# Fitting a nanobody to a putative restriction endonuclease domain

The surface this nanobody covered ran from a helix onto neighbouring strands, where methionine and tryptophan side chains formed a greasy patch bordered by glutamates. It belonged to a putative restriction endonuclease domain-containing protein from unclassified Alphaproteobacteria. All structures and binding effects here were predicted by a model, and experiments might show something different.

Target sequence: MNAPLDLKLRKPEFLRWVQEREGRYELKGGIVTVQAGTTRGHAIICARFLSEILGQLDRNAWEACIADLGVEIGETVRYPDVLVESAGRDGRDLSTSEPALLVEVLSPSSVGTDMTEKPAEYAMLPTLKAYIVASQEEPIVWIWSRGQPQGGAVGEMPQQPLEIAGRDGIIEVPDLGLALSLSEIYRSIGTQ

Starting nanobody: QVQLQESGGGLVQAGGSLRLSCAASGNIKSLLIMGWYRQAPGKEREFVAAILKSGLTNYADSVKGRFTISRDNAKNTVYLQMNSLKPEDTAVYYCASGFLTYWGQGTQVTVSS

Co-folded model of the target and the binder:
Amino acid sequence: MNAPLDLKLRKPEFLRWVQEREGRYELKGGIVTVQAGTTRGHAIICARFLSEILGQLDRNAWEACIADLGVEIGETVRYPDVLVESAGRDGRDLSTSEPALLVEVLSPSSVGTDMTEKPAEYAMLPTLKAYIVASQEEPIVWIWSRGQPQGGAVGEMPQQPLEIAGRDGIIEVPDLGLALSLSEIYRSIGTQ
Amino acid sequence: QVQLQESGGGLVQAGGSLRLSCAASGNIKSLLIMGWYRQAPGKEREFVAAILKSGLTNYADSVKGRFTISRDNAKNTVYLQMNSLKPEDTAVYYCASGFLTYWGQGTQVTVSS
């Protein structure tokens, strides 16, 4: 089902609206958009990211979850594939404004405009320590890591990501205690 | 370091066709994603088409059905076949690779009415 291009909702309306419908949607500046379906490869890589994160994360401090929790940025609501946020939040919430880590697995539909928009949007979230985009097809990821705080000010997210390629690659998010191995994420995918 | 060199631009009448090429050299591990963007005078650079190493593609709505992106992985070259050109397609066309990390110098496409 296609969302109308002229459907405009405020964030609370959107969060309720999406609960009543089949399909995947996001809110971009108050305009509802329909998201493409996903593949087996996408699902497997998402699951492996979640598994590796949960195996290393301090679960007294942090919680990881999947794409059903919205991330609010101004009048935009996104549904990244995996997110980490501080533990102890209300389980009834439909969204968060304070993620610490976001992971998205690249699909053909996300190549293009989303490649510039999403990193810029997520950079506005002061709690975000890292944003990871992963290939479905080969062991390659891109990571934007927030710099260290300066004089009490939140560190800056870089405009360009670090590219980590090859099965020997390690994704490091030290503030969360994470060292994620591409050999584990991409096991049996993109044979080298 | 990736170097990208576009070619194939020029002047064409509305309804005509052009084929753009982008040859890549340097660290080819960064060529998983290759694409075309364009910038008309006084406007921001906008997405046109992209292709993954696997051959999967994505197109801007404004060019679907008229433009076709393809790649030759052996030559590290991506192509944009532009058919049924309109004056609105007039722009400098840029090749890009990586996560928009590397850009070519651009090639002018002018479509006269």

Numbering is sequential along each chain, with no antibody scheme. The binder residues discussed are numbered 101 or lower, and the target residues 106 or higher. Each trial made one or more swaps in the working design, the best version so far.

## CDR3 and CDR2 across the target face

Trial 1, p.Thr101His, changed a residue in the CDR3 loop that only grazed target Gln160. Predicted binding was sharply reduced. The model could not place this variant reliably, leaving no contacts to explain why.

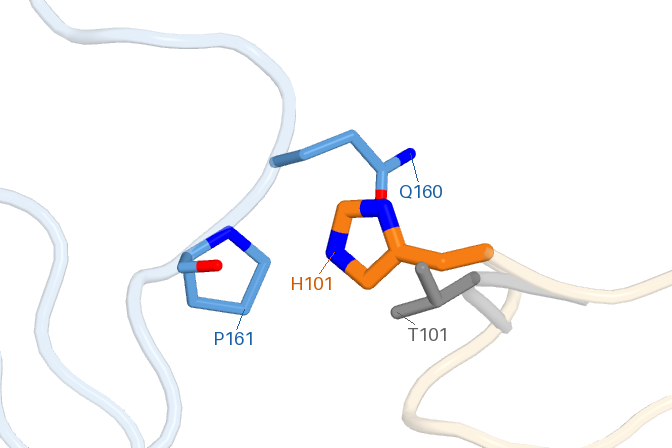
The p.Thr101His swap overlaid on the earlier pose, with the old side chain gray, the new one orange, and target Gln160 and Pro161 blue. These views use one predicted model apiece and draw its polar contacts as dashes; the text counts only contacts that most of the models share.

In trial 2, p.Leu52Tyr replaced a CDR2 leucine that brushed target Val111 and Glu137. The variant scored below the working design. Tyrosine hydrogen-bonded to the Ser107 backbone and packed against Pro108, Val111 and Glu137, but binder Ser54 lost its bond to Glu137 and Ile33 left Trp142. Accommodating the hydroxyl may have cost more than it returned.

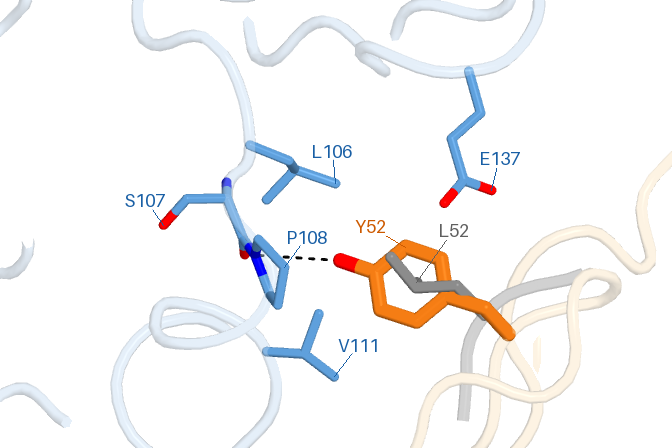
The p.Leu52Tyr swap beside target Ser107, Pro108, Val111 and Glu137.

Trial 3 made p.Phe99Gln in CDR3, where the ring nestled among target Met115, Val133, Trp142 and Trp144. By the model, this nanobody was far less likely to bind. No dependable pose emerged, plausibly because a polar amide was a poor substitute in such oily surroundings.

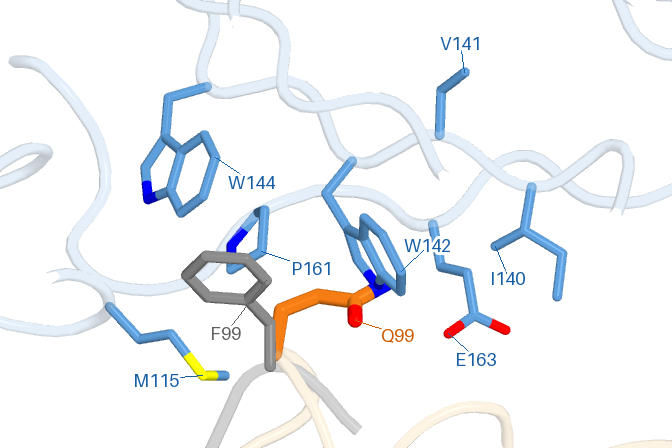
The p.Phe99Gln swap overlaid on the earlier pose, near target Met115, Trp142 and Trp144.

Trial 4 combined p.Leu52Met + p.Asn58Ile in CDR2. The leucine had lightly contacted target Val111 and Glu137, while the asparagine hydrogen-bonded to the Val111 backbone. The modelled interaction got weaker. The binder shifted, with both new side chains against Val111 and Ile58 also on Gly112. Losing the backbone bond may have mattered, though neither swap was tested alone.

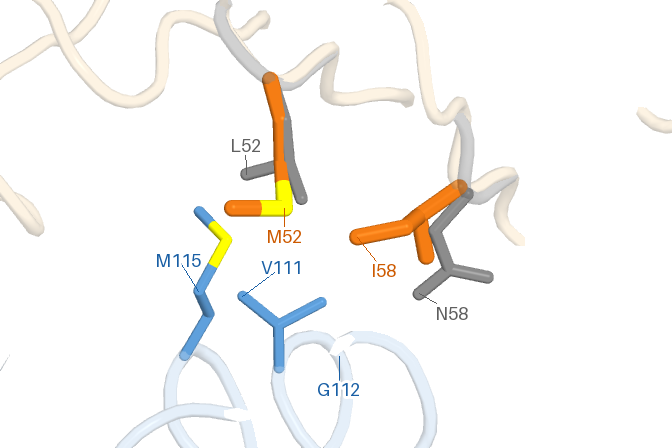
The p.Leu52Met + p.Asn58Ile swaps near target Val111 and Gly112, with the old binder overlaid on the new pose.

Trial 5, p.Lys53Arg, exchanged a CDR2 lysine that formed a salt bridge with target Glu138. Predicted binding improved, and the swap was carried forward. Arginine kept the same bridge, and its broad, charged tip perhaps met the carboxylate at a better angle.

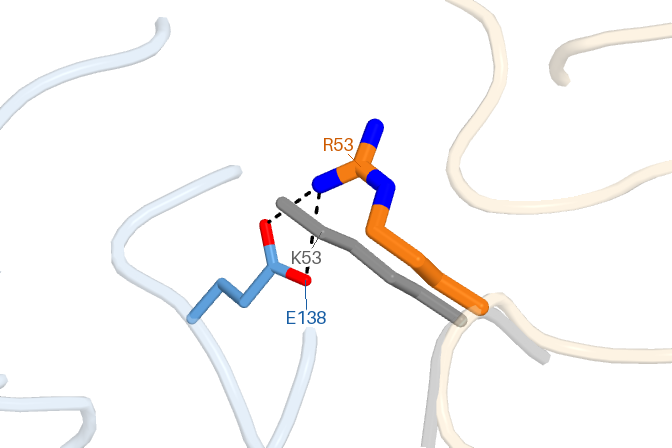
The p.Lys53Arg swap beside target Glu138.

## Around the methionine and tryptophan patch

In trial 6, p.Leu100Ser replaced a CDR3 leucine resting on target Met115 and Thr116. It scored far below the working design. Serine merely skimmed Gln160, and binder Ile33 lost contact with Leu106. The small polar side chain probably left the helix poorly covered.

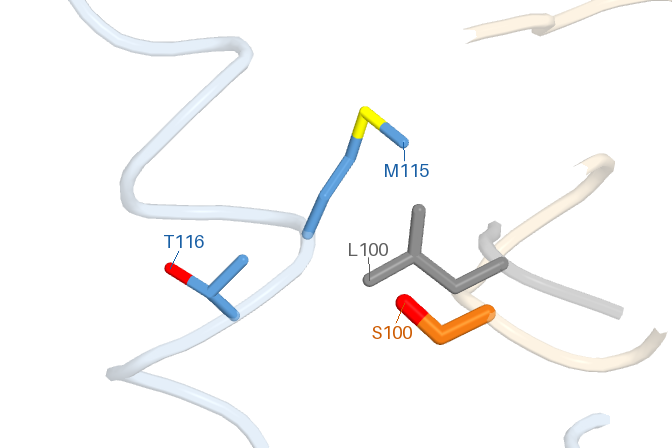
The p.Leu100Ser swap near target Met115 and Thr116.

Trial 7 paired p.Leu32Tyr + p.Gly98Gln. The CDR1 leucine had lain against target Ile140 and Trp142, while the CDR3 glycine hardly reached Met115. The modelled interaction got stronger, and both swaps joined the working design.

Tyr32 kept the leucine's partners, reached Glu138, and hydrogen-bonded to Ser135 and Glu137. Gln98 leaned on Trp142 and bonded to Glu163. Nearby contacts rearranged, with binder Asn58 moving its bond from the Val111 backbone to that of Pro108. Both new residues seemed suited to a border between greasy and polar surface, but their contributions could not be separated.

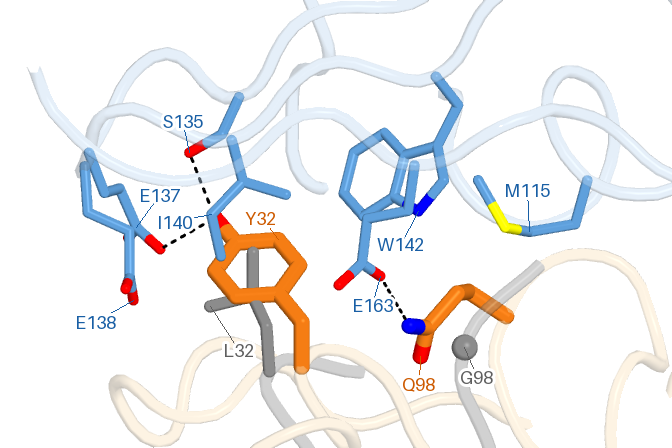
The p.Leu32Tyr + p.Gly98Gln swaps among target Ser135, Glu137, Ile140, Trp142 and Glu163.

Trial 8, p.Gln98Val, altered the glutamine now touching target Trp142 and Glu163. The swap was predicted to destabilize the complex. Valine retained Trp142 but could not bond to Glu163, and hydrogen bonds from binder Asn58 and the Phe99 backbone also vanished. The flexible, polar glutamine apparently offered more than packing alone.

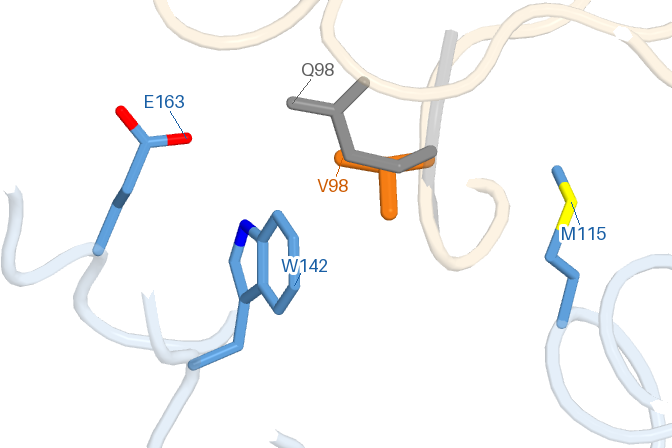
The p.Gln98Val swap near target Met115, Trp142 and Glu163.

With p.Phe99Tyr, trial 9 added a hydroxyl to the ring surrounded by target Met115, Pro119, Val133, Trp142, Trp144 and Pro161. Predicted binding fell steeply. Tyrosine kept all those neighbours, although its backbone lacked the earlier bond to Gln160. A likely cost was burying a hydroxyl without a partner to replace water.

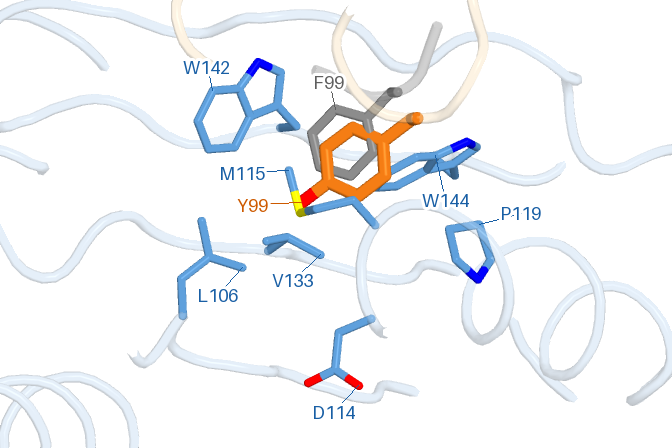
The p.Phe99Tyr swap among target Met115, Val133, Trp142 and Trp144.

## The outer edge of CDR1

Trial 10 made p.Lys29Phe at a lysine with no lasting target contact. The model found this variant more likely to bind, and it became the working design. Phenylalanine had no regular partner either, and the backbone bond from binder Phe99 to target Gln160 disappeared, so the contacts did not explain the gain.

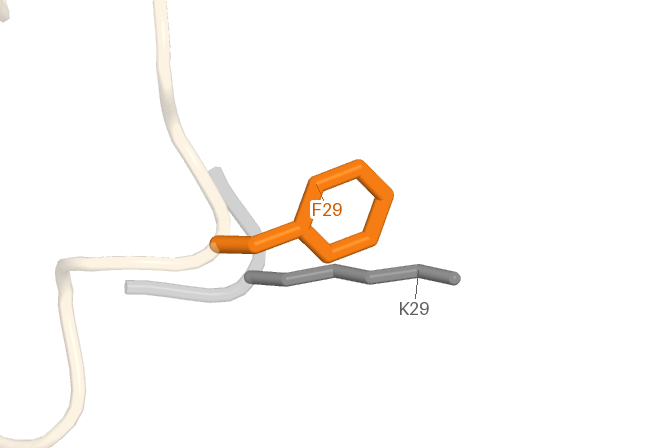
The p.Lys29Phe swap, with no target residue close enough to draw.

Next door, trial 11 applied p.Ile28Pro to another residue without a consistent target partner. Predicted binding was essentially unchanged, and isoleucine stayed. Proline likewise remained unengaged, which may explain the tolerance, although binder Gln98 bonded to Glu163, a contact that came and went between models.

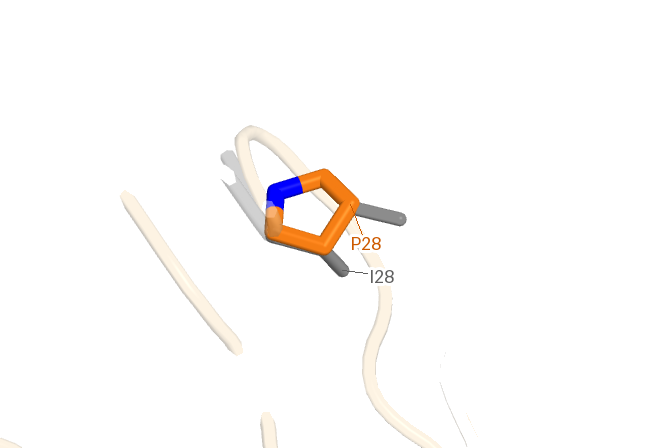
The p.Ile28Pro swap, with no target residue within drawing range.

## CDR2 and the acidic loop

Trial 12, p.Leu52Phe, replaced the leucine now resting against target Val111. It scored about level with the working design and was not kept. The ring added Pro108, and other contacts formed nearby, but binder Leu100 lost Thr116. Gains and losses may have cancelled out.

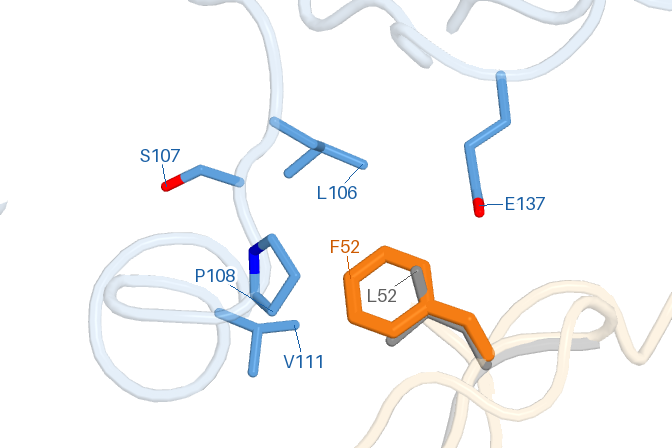
The p.Leu52Phe swap beside target Pro108 and Val111.

In trial 13, p.Ser54His changed the serine hydrogen-bonded to target Glu137. The modelled interaction weakened. Histidine lay against Glu137 and Glu138 and bonded to the latter, suggesting that the compact serine's original bond suited this spot better.

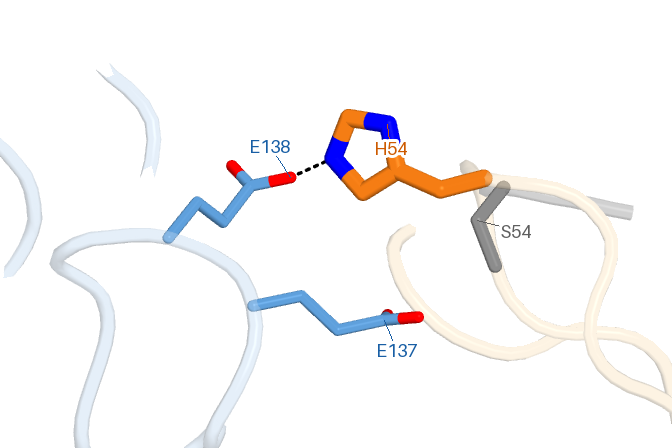
The p.Ser54His swap beside target Glu137 and Glu138.

Trial 14 introduced p.Leu52Arg at the leucine contacting target Val111. By the model, the result was less likely to bind. Arginine formed a salt bridge with Glu137 and bonded to the Ser107 backbone, but binder Ile33, Tyr37 and Asn58 all lost packing along the helix. As with tyrosine here, new polar contacts seemed to come at the expense of existing ones.

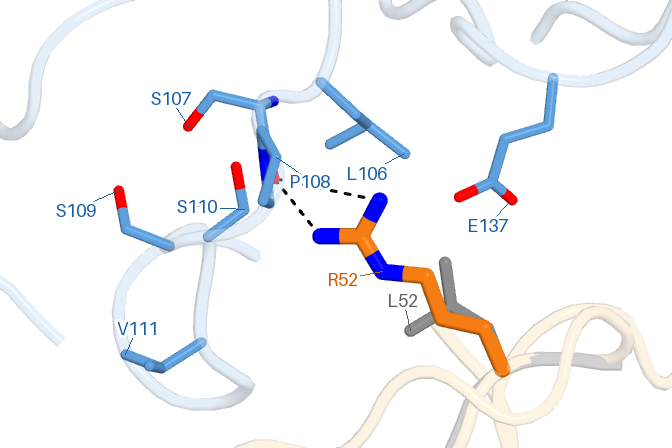
The p.Leu52Arg swap near target Ser107, Val111 and Glu137.

## CDR3 against the strands

Trial 15 repeated p.Phe99Tyr in the current working design, where the ring touched target Met115, Val133, Trp142 and Trp144. The swap was again predicted to destabilize the complex severely. Tyrosine kept those contacts and added Pro161, which pointed once more to the hydroxyl as the likely problem.

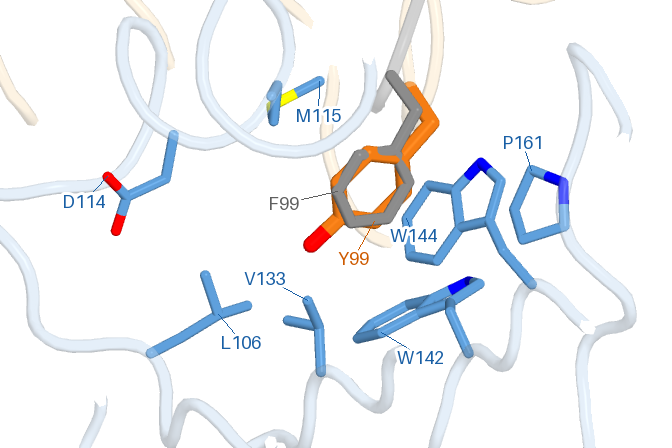
The p.Phe99Tyr swap among target Met115, Trp142, Trp144 and Pro161.

Trial 16 joined p.Arg53Tyr + p.Phe99Pro, changing both the arginine paired with target Glu138 and the ring in that same hydrophobic pocket. Predicted binding was reduced. Tyr53 found no stable partner, while Pro99 held Met115 and both tryptophans but missed Val133. Elsewhere, binder Phe29 reached Ile140 and Ala165. The lost salt bridge, the emptier pocket or both could have been responsible.

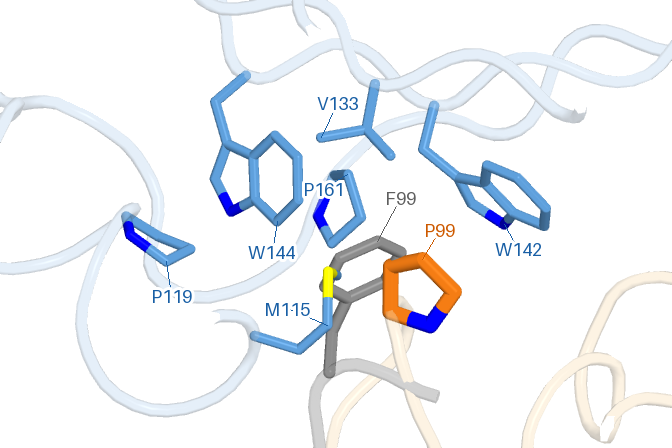
The p.Phe99Pro swap among target Met115, Val133, Trp142 and Trp144.

Trial 17, p.Gln98Trp, replaced the glutamine lying against target Trp142. The modelled interaction became much weaker. Tryptophan touched both Met115 and Trp142, so the contacts gave no clear cause, though its rigid bulk may have been hard to fit.

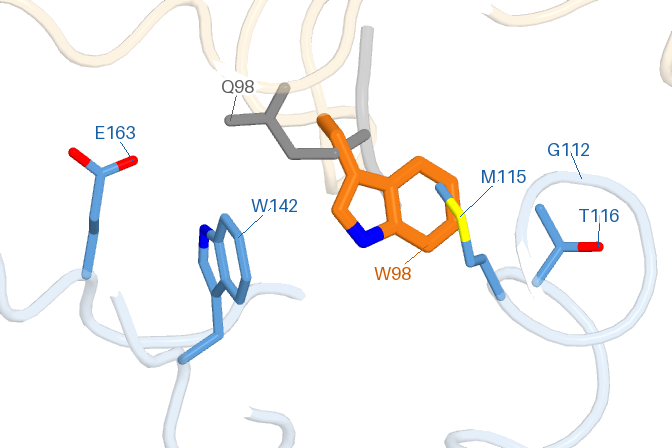
The p.Gln98Trp swap near target Met115, Trp142 and Glu163.

## The whole interface

The best design overall came from trial 10 and carried p.Lys29Phe + p.Leu32Tyr + p.Lys53Arg + p.Gly98Gln. It scored far above the starting nanobody, and its interface was predicted with confidence.

Final sequence: QVQLQESGGGLVQAGGSLRLSCAASGNIFSLYIMGWYRQAPGKEREFVAAILRSGLTNYADSVKGRFTISRDNAKNTVYLQMNSLKPEDTAVYYCASQFLTYWGQGTQVTVSS

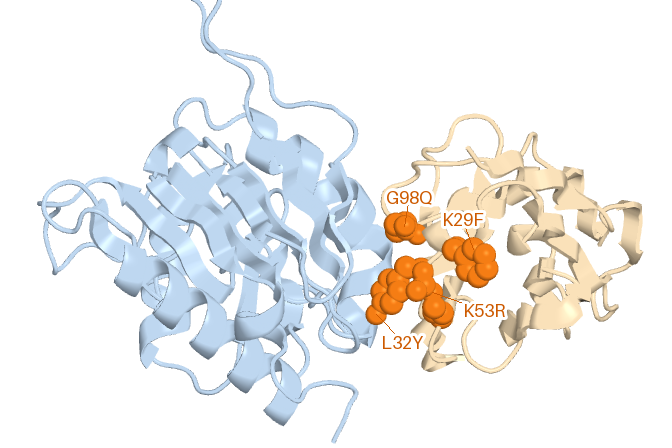
The final complex, with the target pale blue, the binder pale orange and side chains that differ from the start as orange spheres.

The predictions favored a nonpolar centre in the binder, with Phe99 among target Met115, Val133, Trp142 and Trp144, and Leu100 against the helix. Around it, they preferred side chains able both to pack and to hydrogen-bond, as in the pair Tyr32 and Gln98. Facing the acidic loop, they favored Arg53 for target Glu138 and a small Ser54 for Glu137. Binder position 52 did best with nonpolar leucine or phenylalanine, Thr101 was worth keeping beside target Gln160, and Phe29 helped for reasons the contacts did not reveal.

The model disfavored polar groups at binder positions 99 and 100, tyrosine or arginine at 52, histidine at 54 or 101, and valine or tryptophan at 98. Several of those swaps added contacts, so touching more of this target was not enough to improve predicted binding.